# Mutating a minibinder against a 2'-5' RNA ligase family protein

The target was a 2'-5' RNA ligase family protein from Neisseriales.

Target sequence: MSERRLLLIAKPQPEVLSAMVQEVTKHQLHTRLGAALFAPENWHQSLSRPYRYEAGLCERLLLAGSRIAADCCVVTLNRISSQHAAAPGIHWAFRARGQPKGFLALLSAVRSALIAQGVDERQGHSPHVTISYRAPTPLSSRVIAPIDWTIDEIQLVLAGDSEPYRYRTLGRWALTTPRYPYAQLRLL

Starting binder: GELTRELYRIVRDRLRELGADVSERVVEVLFFLAVRGTEGMSPEEKRRHVRRRAAEFAEEFRPRAR

This is the structural model for those sequences.
């Protein structure tokens, strides 16, 4: 039933992923989620919609990814909560402090690169990393020890291509290290 | 039980062997995920399964040289 999907993502580096798993453990969320907890190797920030796999689209997405010009940005994950959702199921996700302007700029750059390749992409959203779509109960916002995540790479991945369920990397591209960090530029 | 403790040690030790230096809290979650779905396996099959799963996790949790 499920078809293969292409999407652009940011994947936590190993040390960021470790910190995230540690917070899930500290709050005993893994025992509450049980079978519904996503495997941590699948935790990611989506940068695009998932698109149904087509070879021509895959080539266009690879080209778009290679042409994305955006700076590295920092997202600080500081809580885990559920969504009130219109969406089916109860989702639990890490969420970021504030509205990170660097992340919004990244989303805008991704959208522009996709549009340039004839791919329709919607406007952005707040950073979040989902750990389950089928949580047994809502979760009131739970403060965690802040995790600074420098997004320095994006990937095009294929989902739904394997068992166990994994995201397979088709392309990866480094983001630009700014000559002056955004915070310093604002002070000057 | 006794088997459960053995499986935990297998996961922890294999992660350490492969350079995934993670905290005990992280090992706890990775163990939980490694044993998930092994209910119908014999003890020997469980040992092999969790050892393989731990190696897969080590790929994701090993520090990168950057």
């Amino acid at each position: 039933m499920s078809e293969r999907r292409l999407l652009l993502i940011a994947k936590p580096q190993p040390e960021v992923l470790s910190a995230m798993v540690q917070e899930v453990t500290k709050h005993q969320l893994h025992t509450r989620l049980g079978a519904a907890l996503f495997a941590p190797e699948n935790w990611h920030q989506s940068l695009s919609r998932p698109y149904r796999y087509e070879a021509g689209l895959c080539e266009r997405l690879l080209l778009a990814g290679s042409r994305i010009a955006a700076d590295c940005c920092v997202v600080t994950l500081n809580r885990i909560s559920s969504q009130h959702a219109a969406a089916p199921g109860i989702h639990w996700a890490f969420r970021a402090r504030g509205q990170p302007k660097g992340f919004l700029a990244l989303l805008s750059a991704v959208r522009s690169a996709l549009i340039a390749q004839g791919v329709d992409e919607r406007q952005g959203h707040s950073p979040h990393v989902t750990i389950s779509y089928r949580a047994p109960t809502p979760l009131s916002s739970r403060v965690i020890a802040p995790i600074d995540w420098t997004i320095d790479e994006i990937q095009l991945v294929l989902a739904g291509d394997s068992e166990p369920y994994r995201y397979r990397t088709l392309g990866r591209w480094a983001l630009t290290t700014p000559r002056y960090p955004y915070a310093q530029l604002r002070l000057l | 039980g006794e088997l459960t403790r053995e499986l935990y040690r297998i996961v922890r030790d294999r992660l350490r062997e492969l350079g995934a230096d993670v905290s005990e809290r992280v090992v706890e979650v990775l163990f939980f995920l490694a044993v998930r779905g092994t209910e119908g396996m014999s003890p020997e099959e469980k040992r092999r399964h969790v050892r393989r799963r731990a190696a897969e996790f080590a790929e994701e949790f090993r520090p990168r040289a950057r």

All structures and effects on binding were a prediction model's presumably reasonable guesses, not measurements.

## 1. Position 64

Assessing R to E at binder position 64 suggested poorer predicted binding than the starting design. In a loop, R64 had rested against target P14, close to the like charge of target R172. Glutamate might have relieved that repulsion, yet the mutant could not be placed reliably, a result these contacts did not explain.

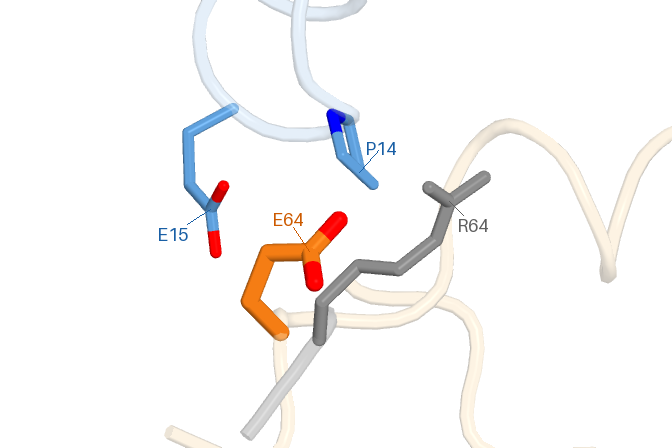
R to E at position 64, with the old side chain gray, the new one orange and target P14 and E15 blue. These views use one predicted model apiece and draw its polar contacts as dashes; the text counts only contacts that most of the models share.

## 2. Positions 25, 32 and 36

R to H at position 25, F to R at 32 and R to Y at 36 made a predicted loser for binding. Binder R25 had touched target Q22, T25 and K26, binder F32 had covered target G34, and binder R36 had hydrogen-bonded to the target backbone at G34, A35 and L37. No dependable complex emerged, and no single mutation could be blamed.

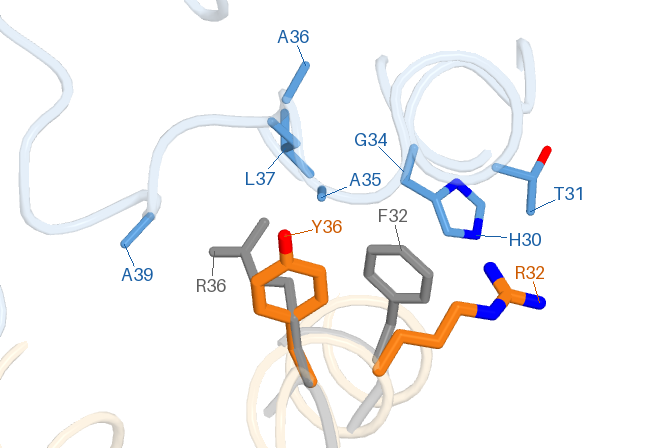
R to Y at position 36 and F to R at 32, overlaid on the earlier pose near target G34, A35 and L37.

## 3. Positions 25, 32 and 66

With R to E at position 25, F to L at 32 and R to Y at 66, the running best was expected to remain the better binder. Two contact residues on the binder's second helix changed, while its terminal R66 had lacked a steady partner. The mutant's placement was uncertain, leaving the cause open.

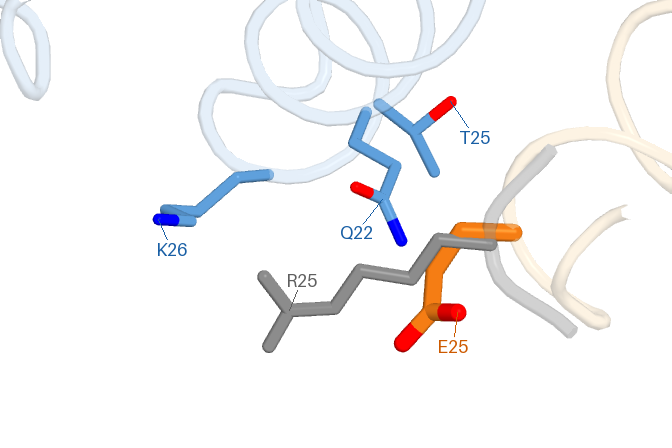
R to E at position 25, beside target Q22, T25 and K26.

## 4. Position 13

The mutant with D to A at position 13 was modelled as neither a stronger nor a weaker binder, and was not kept. At this site on the binder's first helix, neither residue steadily touched the target.

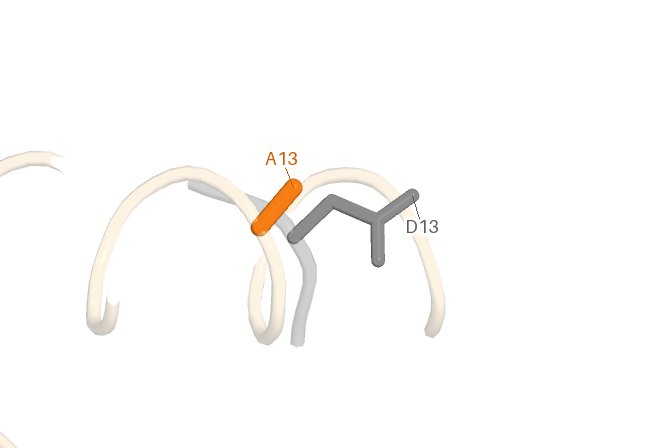
D to A at position 13, with no target residue close enough to draw.

## 5. Position 26

V to T at position 26 seemed to hurt predicted binding. On the binder's second helix, V26 had nestled against target S18, V21 and Q22, whereas the mutant found no convincing fit. Threonine has nearly valine's shape, so the likely cost was a hydroxyl where a nonpolar methyl had packed.

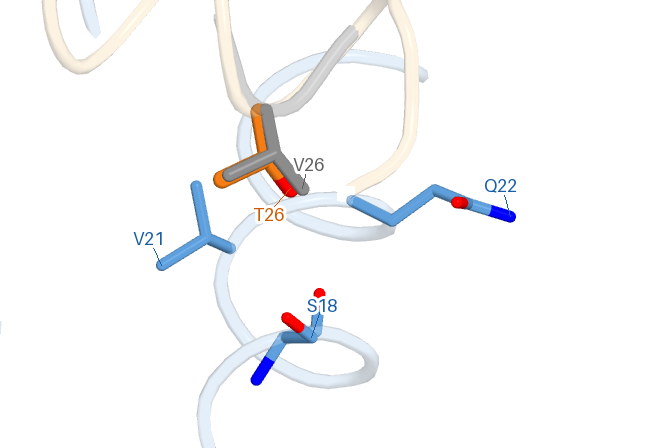
V to T at position 26, overlaid on the earlier pose near target S18, V21 and Q22.

## 6. Positions 22, 29 and 56

Against the running best, V to S at positions 22 and 29 with E to Q at 56 lost on predicted affinity. Binder V22 and E56 had only grazed target S18 and R166, respectively, but binder V29 had sat against target V21, T25 and H30. Losing that nonpolar packing was a plausible, unproven reason why no clear binding mode remained.

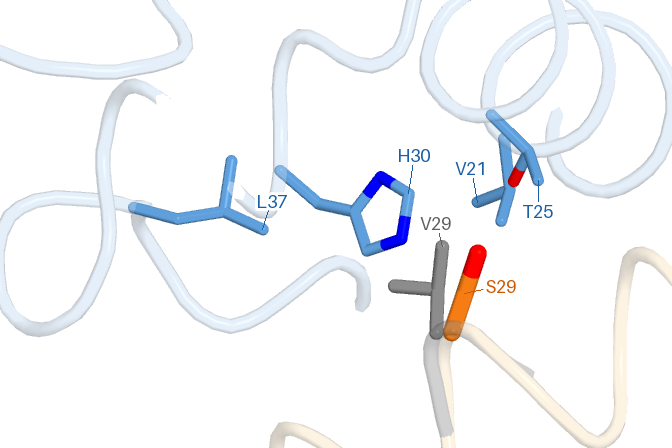
V to S at position 29, overlaid on the earlier pose near target V21, T25 and H30.

## 7. Positions 23, 32 and 57

Modelling S to K at position 23, F to N at 32 and F to V at 57 suggested poorer binding. Binder S23 had hydrogen-bonded to target Q22, and the two rings had met target G34 and E41. Any of these losses might have explained the mutant's doubtful placement.

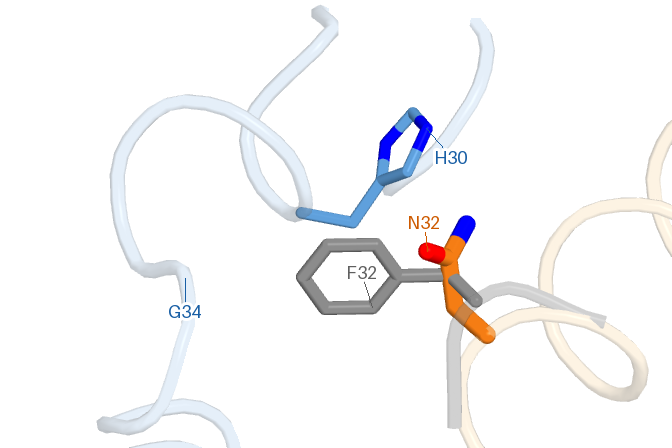
F to N at position 32, overlaid on the earlier pose near target H30 and G34.

## 8. Positions 23, 26 and 33

S to D at position 23, V to L at 26 and L to H at 33 counted as a loser for computed binding. Binder S23 and V26 had both met target Q22, while binder L33 had leaned on target L37 and P40. The mutant had no trustworthy pose, perhaps because of added charge, added bulk or a polar ring facing nonpolar partners.

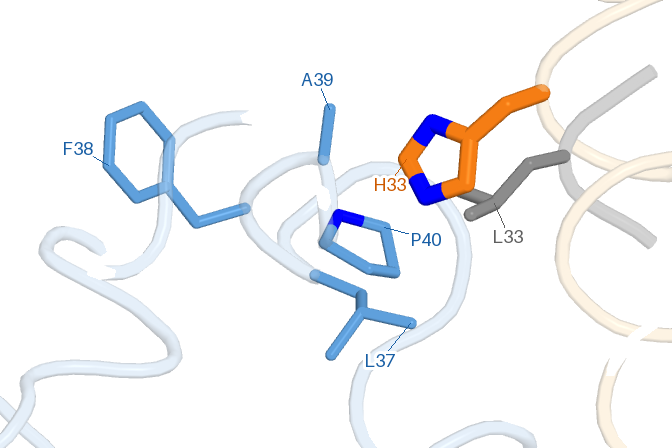
L to H at position 33, beside target L37, F38, A39 and P40.

## 9. Positions 22, 33 and 61

After V to Y at position 22, L to M at 33 and F to N at 61, the running best was still the better predicted binder. On the binder's third helix, F61 had covered target L17, S18, V21 and P40. Small, polar asparagine probably suited that largely nonpolar patch poorly, but the complex was unresolved and the other mutations could have contributed.

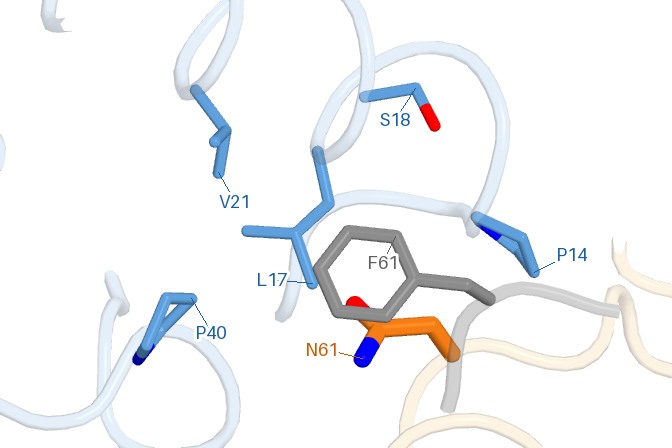
F to N at position 61, overlaid on the earlier pose near target L17, S18, V21 and P40.

## 10. Position 25

The mutant with R to L at position 25 was predicted to be by far the stronger binder, and became the running best. Leucine kept arginine's packing against target Q22, T25 and K26, along with the backbone hydrogen bond to T25. Unchanged partners could not explain the gain, though removing a flexible positive charge beside target K26 may have helped. Histidine and glutamate had also removed it, but were polar and came with other mutations.

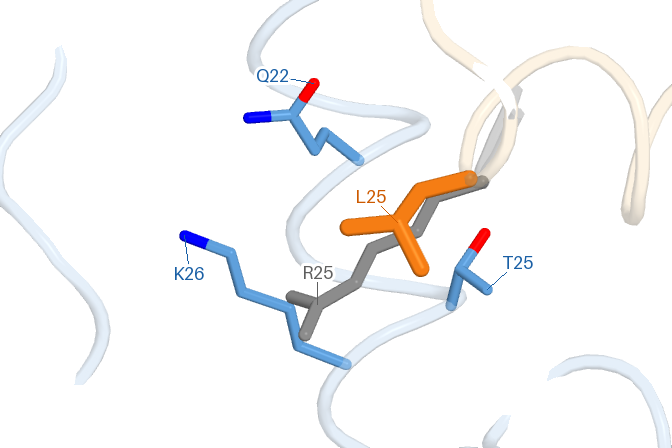
R to L at position 25, beside target Q22, T25 and K26.

## 11. Positions 32, 33 and 61

F to S at position 32, L to Y at 33 and F to K at 61 seemed to hurt predicted binding badly. The old residues had covered target H30 and G34, L37 and P40, and the patch around V21, respectively. No credible pose survived, plausibly because all three nonpolar contacts received polar or charged groups.

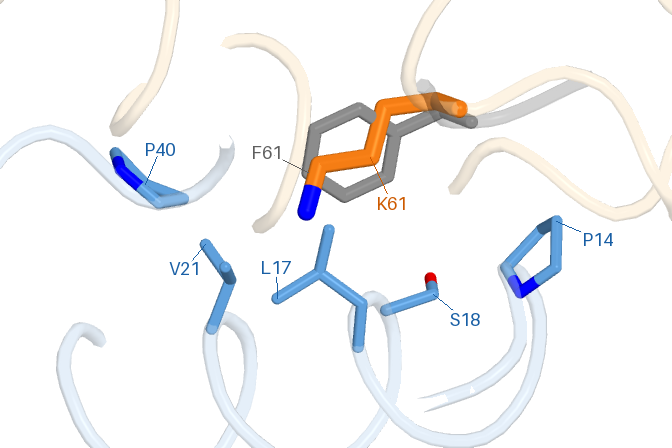
F to K at position 61, overlaid on the earlier pose near target L17, S18, V21 and P40.

## 12. Position 1

Against the running best, G to S at position 1 won on predicted affinity and was carried forward with binder L25. Neither terminal residue held a steady target contact, so the interface offered no explanation.

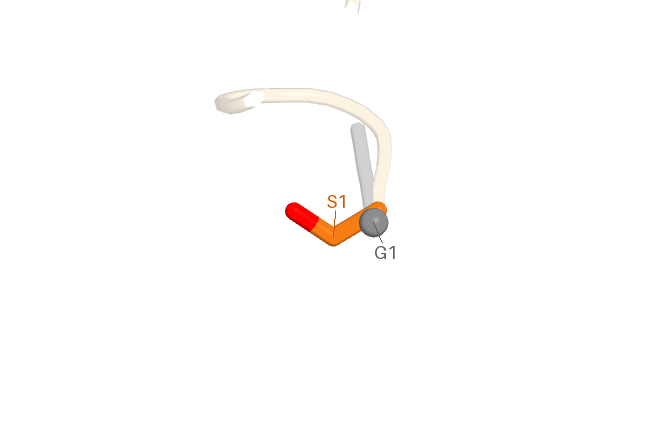
G to S at position 1, with no target residue close enough to draw.

## 13. Position 57

Modelling F to Y at position 57 suggested far poorer binding. On the binder's third helix, F57 had lain against target E41, but the mutant could not be positioned with confidence. Tyrosine adds only a hydroxyl, which may have been hard to accommodate in this particular design.

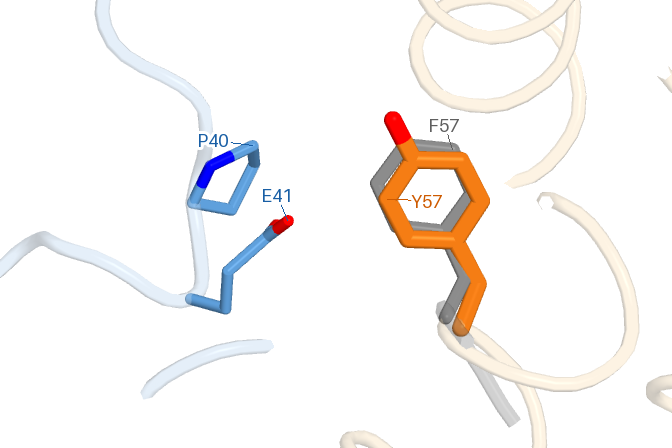
F to Y at position 57, beside target P40 and E41.

## 14. Positions 8, 33 and 42

Y to K at position 8, L to F at 33 and S to T at 42 were together neutral for predicted binding, and the mutant was not kept. Positions 8 and 42 made no steady target contact. Binder F33 retained target L37 and P40 and also reached A39. Possibly offsetting this, binder V29, F32 and R36 lost their respective contacts with target T25, H30 and the A35 backbone.

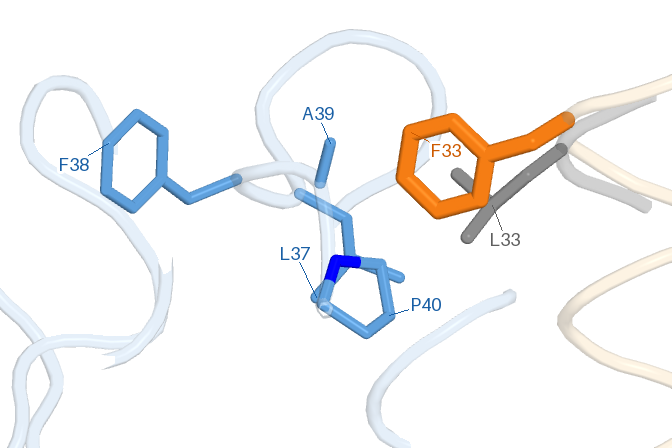
L to F at position 33, beside target L37, F38, A39 and P40.

## 15. Positions 8, 33 and 60

With Y to K at position 8, L to F at 33 and E to V at 60, the running best was outperformed in predicted binding, and all three were kept. Binder K8 had no steady partner, and F33 again reached target A39. Binder V60 still touched target E41 but gave up the salt bridge to target K11. Binder E28 lost its hydrogen bond to target H30, and binder V29 and F32 again parted from target T25 and H30.

Comparison with the previous mutant pointed toward valine, perhaps because it removed a negative charge beside target E41, although position 42 also differed.

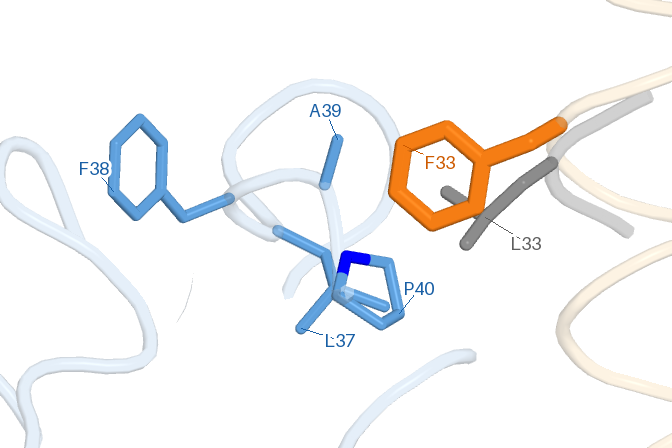
L to F at position 33, with target L37, F38, A39 and P40.

## 16. Position 56

The mutant with E to R at position 56 was computed to bind about as well as the running best, and was set aside. On the binder's third helix, E56 had formed a salt bridge with target R166, which arginine merely brushed. That bridge apparently contributed little, as is common when water competes for the charges.

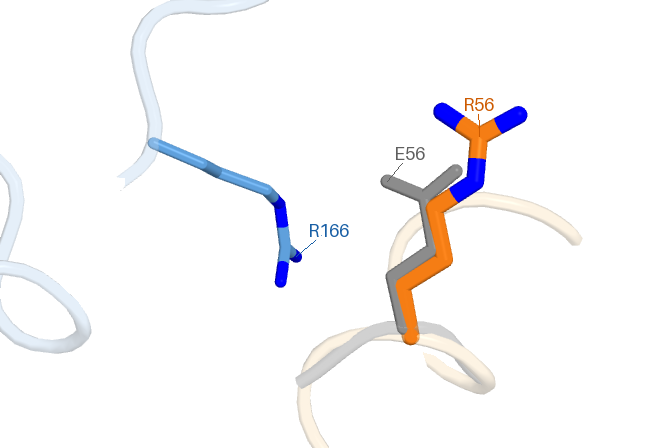
E to R at position 56, beside target R166.

## 17. Positions 41, 57 and 61

M to L at position 41, F to Y at 57 and F to L at 61 seemed to hurt predicted binding greatly. Binder position 41 stayed without steady contacts, while binder Y57 and E28 gained hydrogen bonds and packing with target E41 and H30, respectively. Binder L61, however, touched only target L17, losing S18 and V21. That shrunken coverage was a plausible cause, but tyrosine had already fared badly alone, so blame could not be assigned.

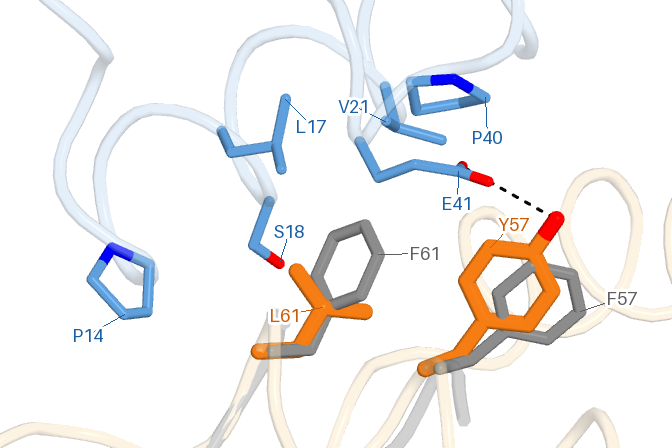
F to L at position 61 and F to Y at 57, near target L17, S18, V21 and E41.

## 18. Positions 23, 28 and 29

Against the running best, S to L at position 23, E to V at 28 and V to W at 29 lost heavily on predicted affinity. Binder S23 had hydrogen-bonded to target Q22, binder E28 had touched target T25, and binder V29 had fitted against target V21 and H30. No reliable arrangement remained, perhaps through crowding by tryptophan or the lost hydrogen bond.

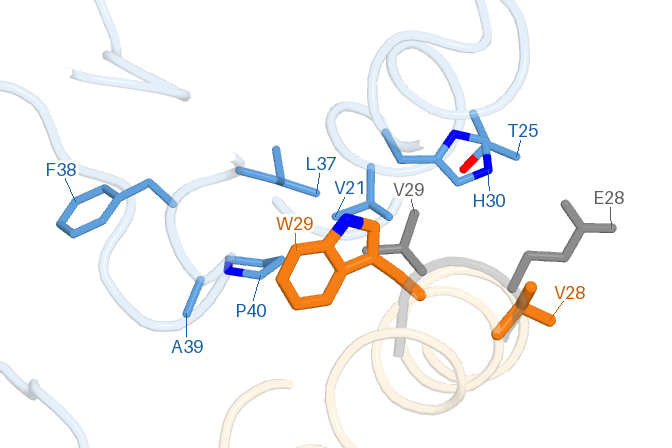
V to W at position 29 and E to V at 28, overlaid on the earlier pose near target V21, T25 and H30.

## The overall best and what the target favored

Mutant 15 was the overall best, with far better predicted binding than the start. It carried G to S at position 1, Y to K at 8, R to L at 25, L to F at 33 and E to V at 60.

Final binder: SELTRELKRIVRDRLRELGADVSELVVEVLFFFAVRGTEGMSPEEKRRHVRRRAAEFAEVFRPRAR

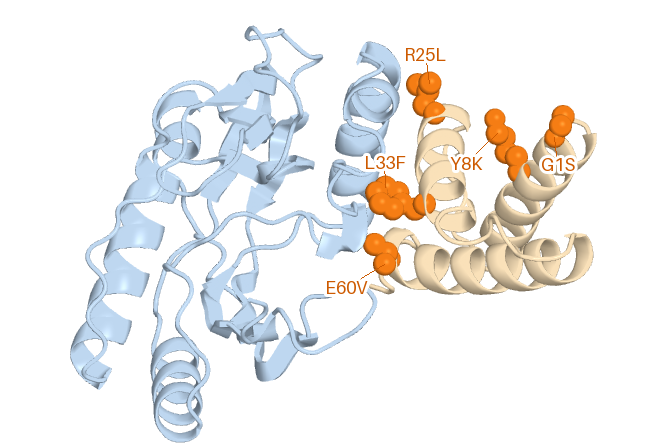
The final complex, with the target pale blue, the binder pale orange and side chains that differ from the start as orange spheres.

The predictions favored a largely nonpolar binder face against the target helix spanning L17 to K26. The clearest preferences were leucine over arginine at binder position 25, valine over threonine at 26 and phenylalanine over tyrosine at 57. Combined mutations suggested, less firmly, compact valine at 29, phenylalanine at 32 and 61, leucine or phenylalanine at 33 against target L37 and P40, and valine at 60 beside target E41.

Around that face, the favored design kept binder S23 hydrogen-bonded to target Q22, binder R36 to the target G34 backbone, and binder R64 against target P14 and paired with target D152. The predictions argued against polar replacements at binder positions 26, 29, 32 and 61, large size changes at 29 or 61, and glutamate at 64.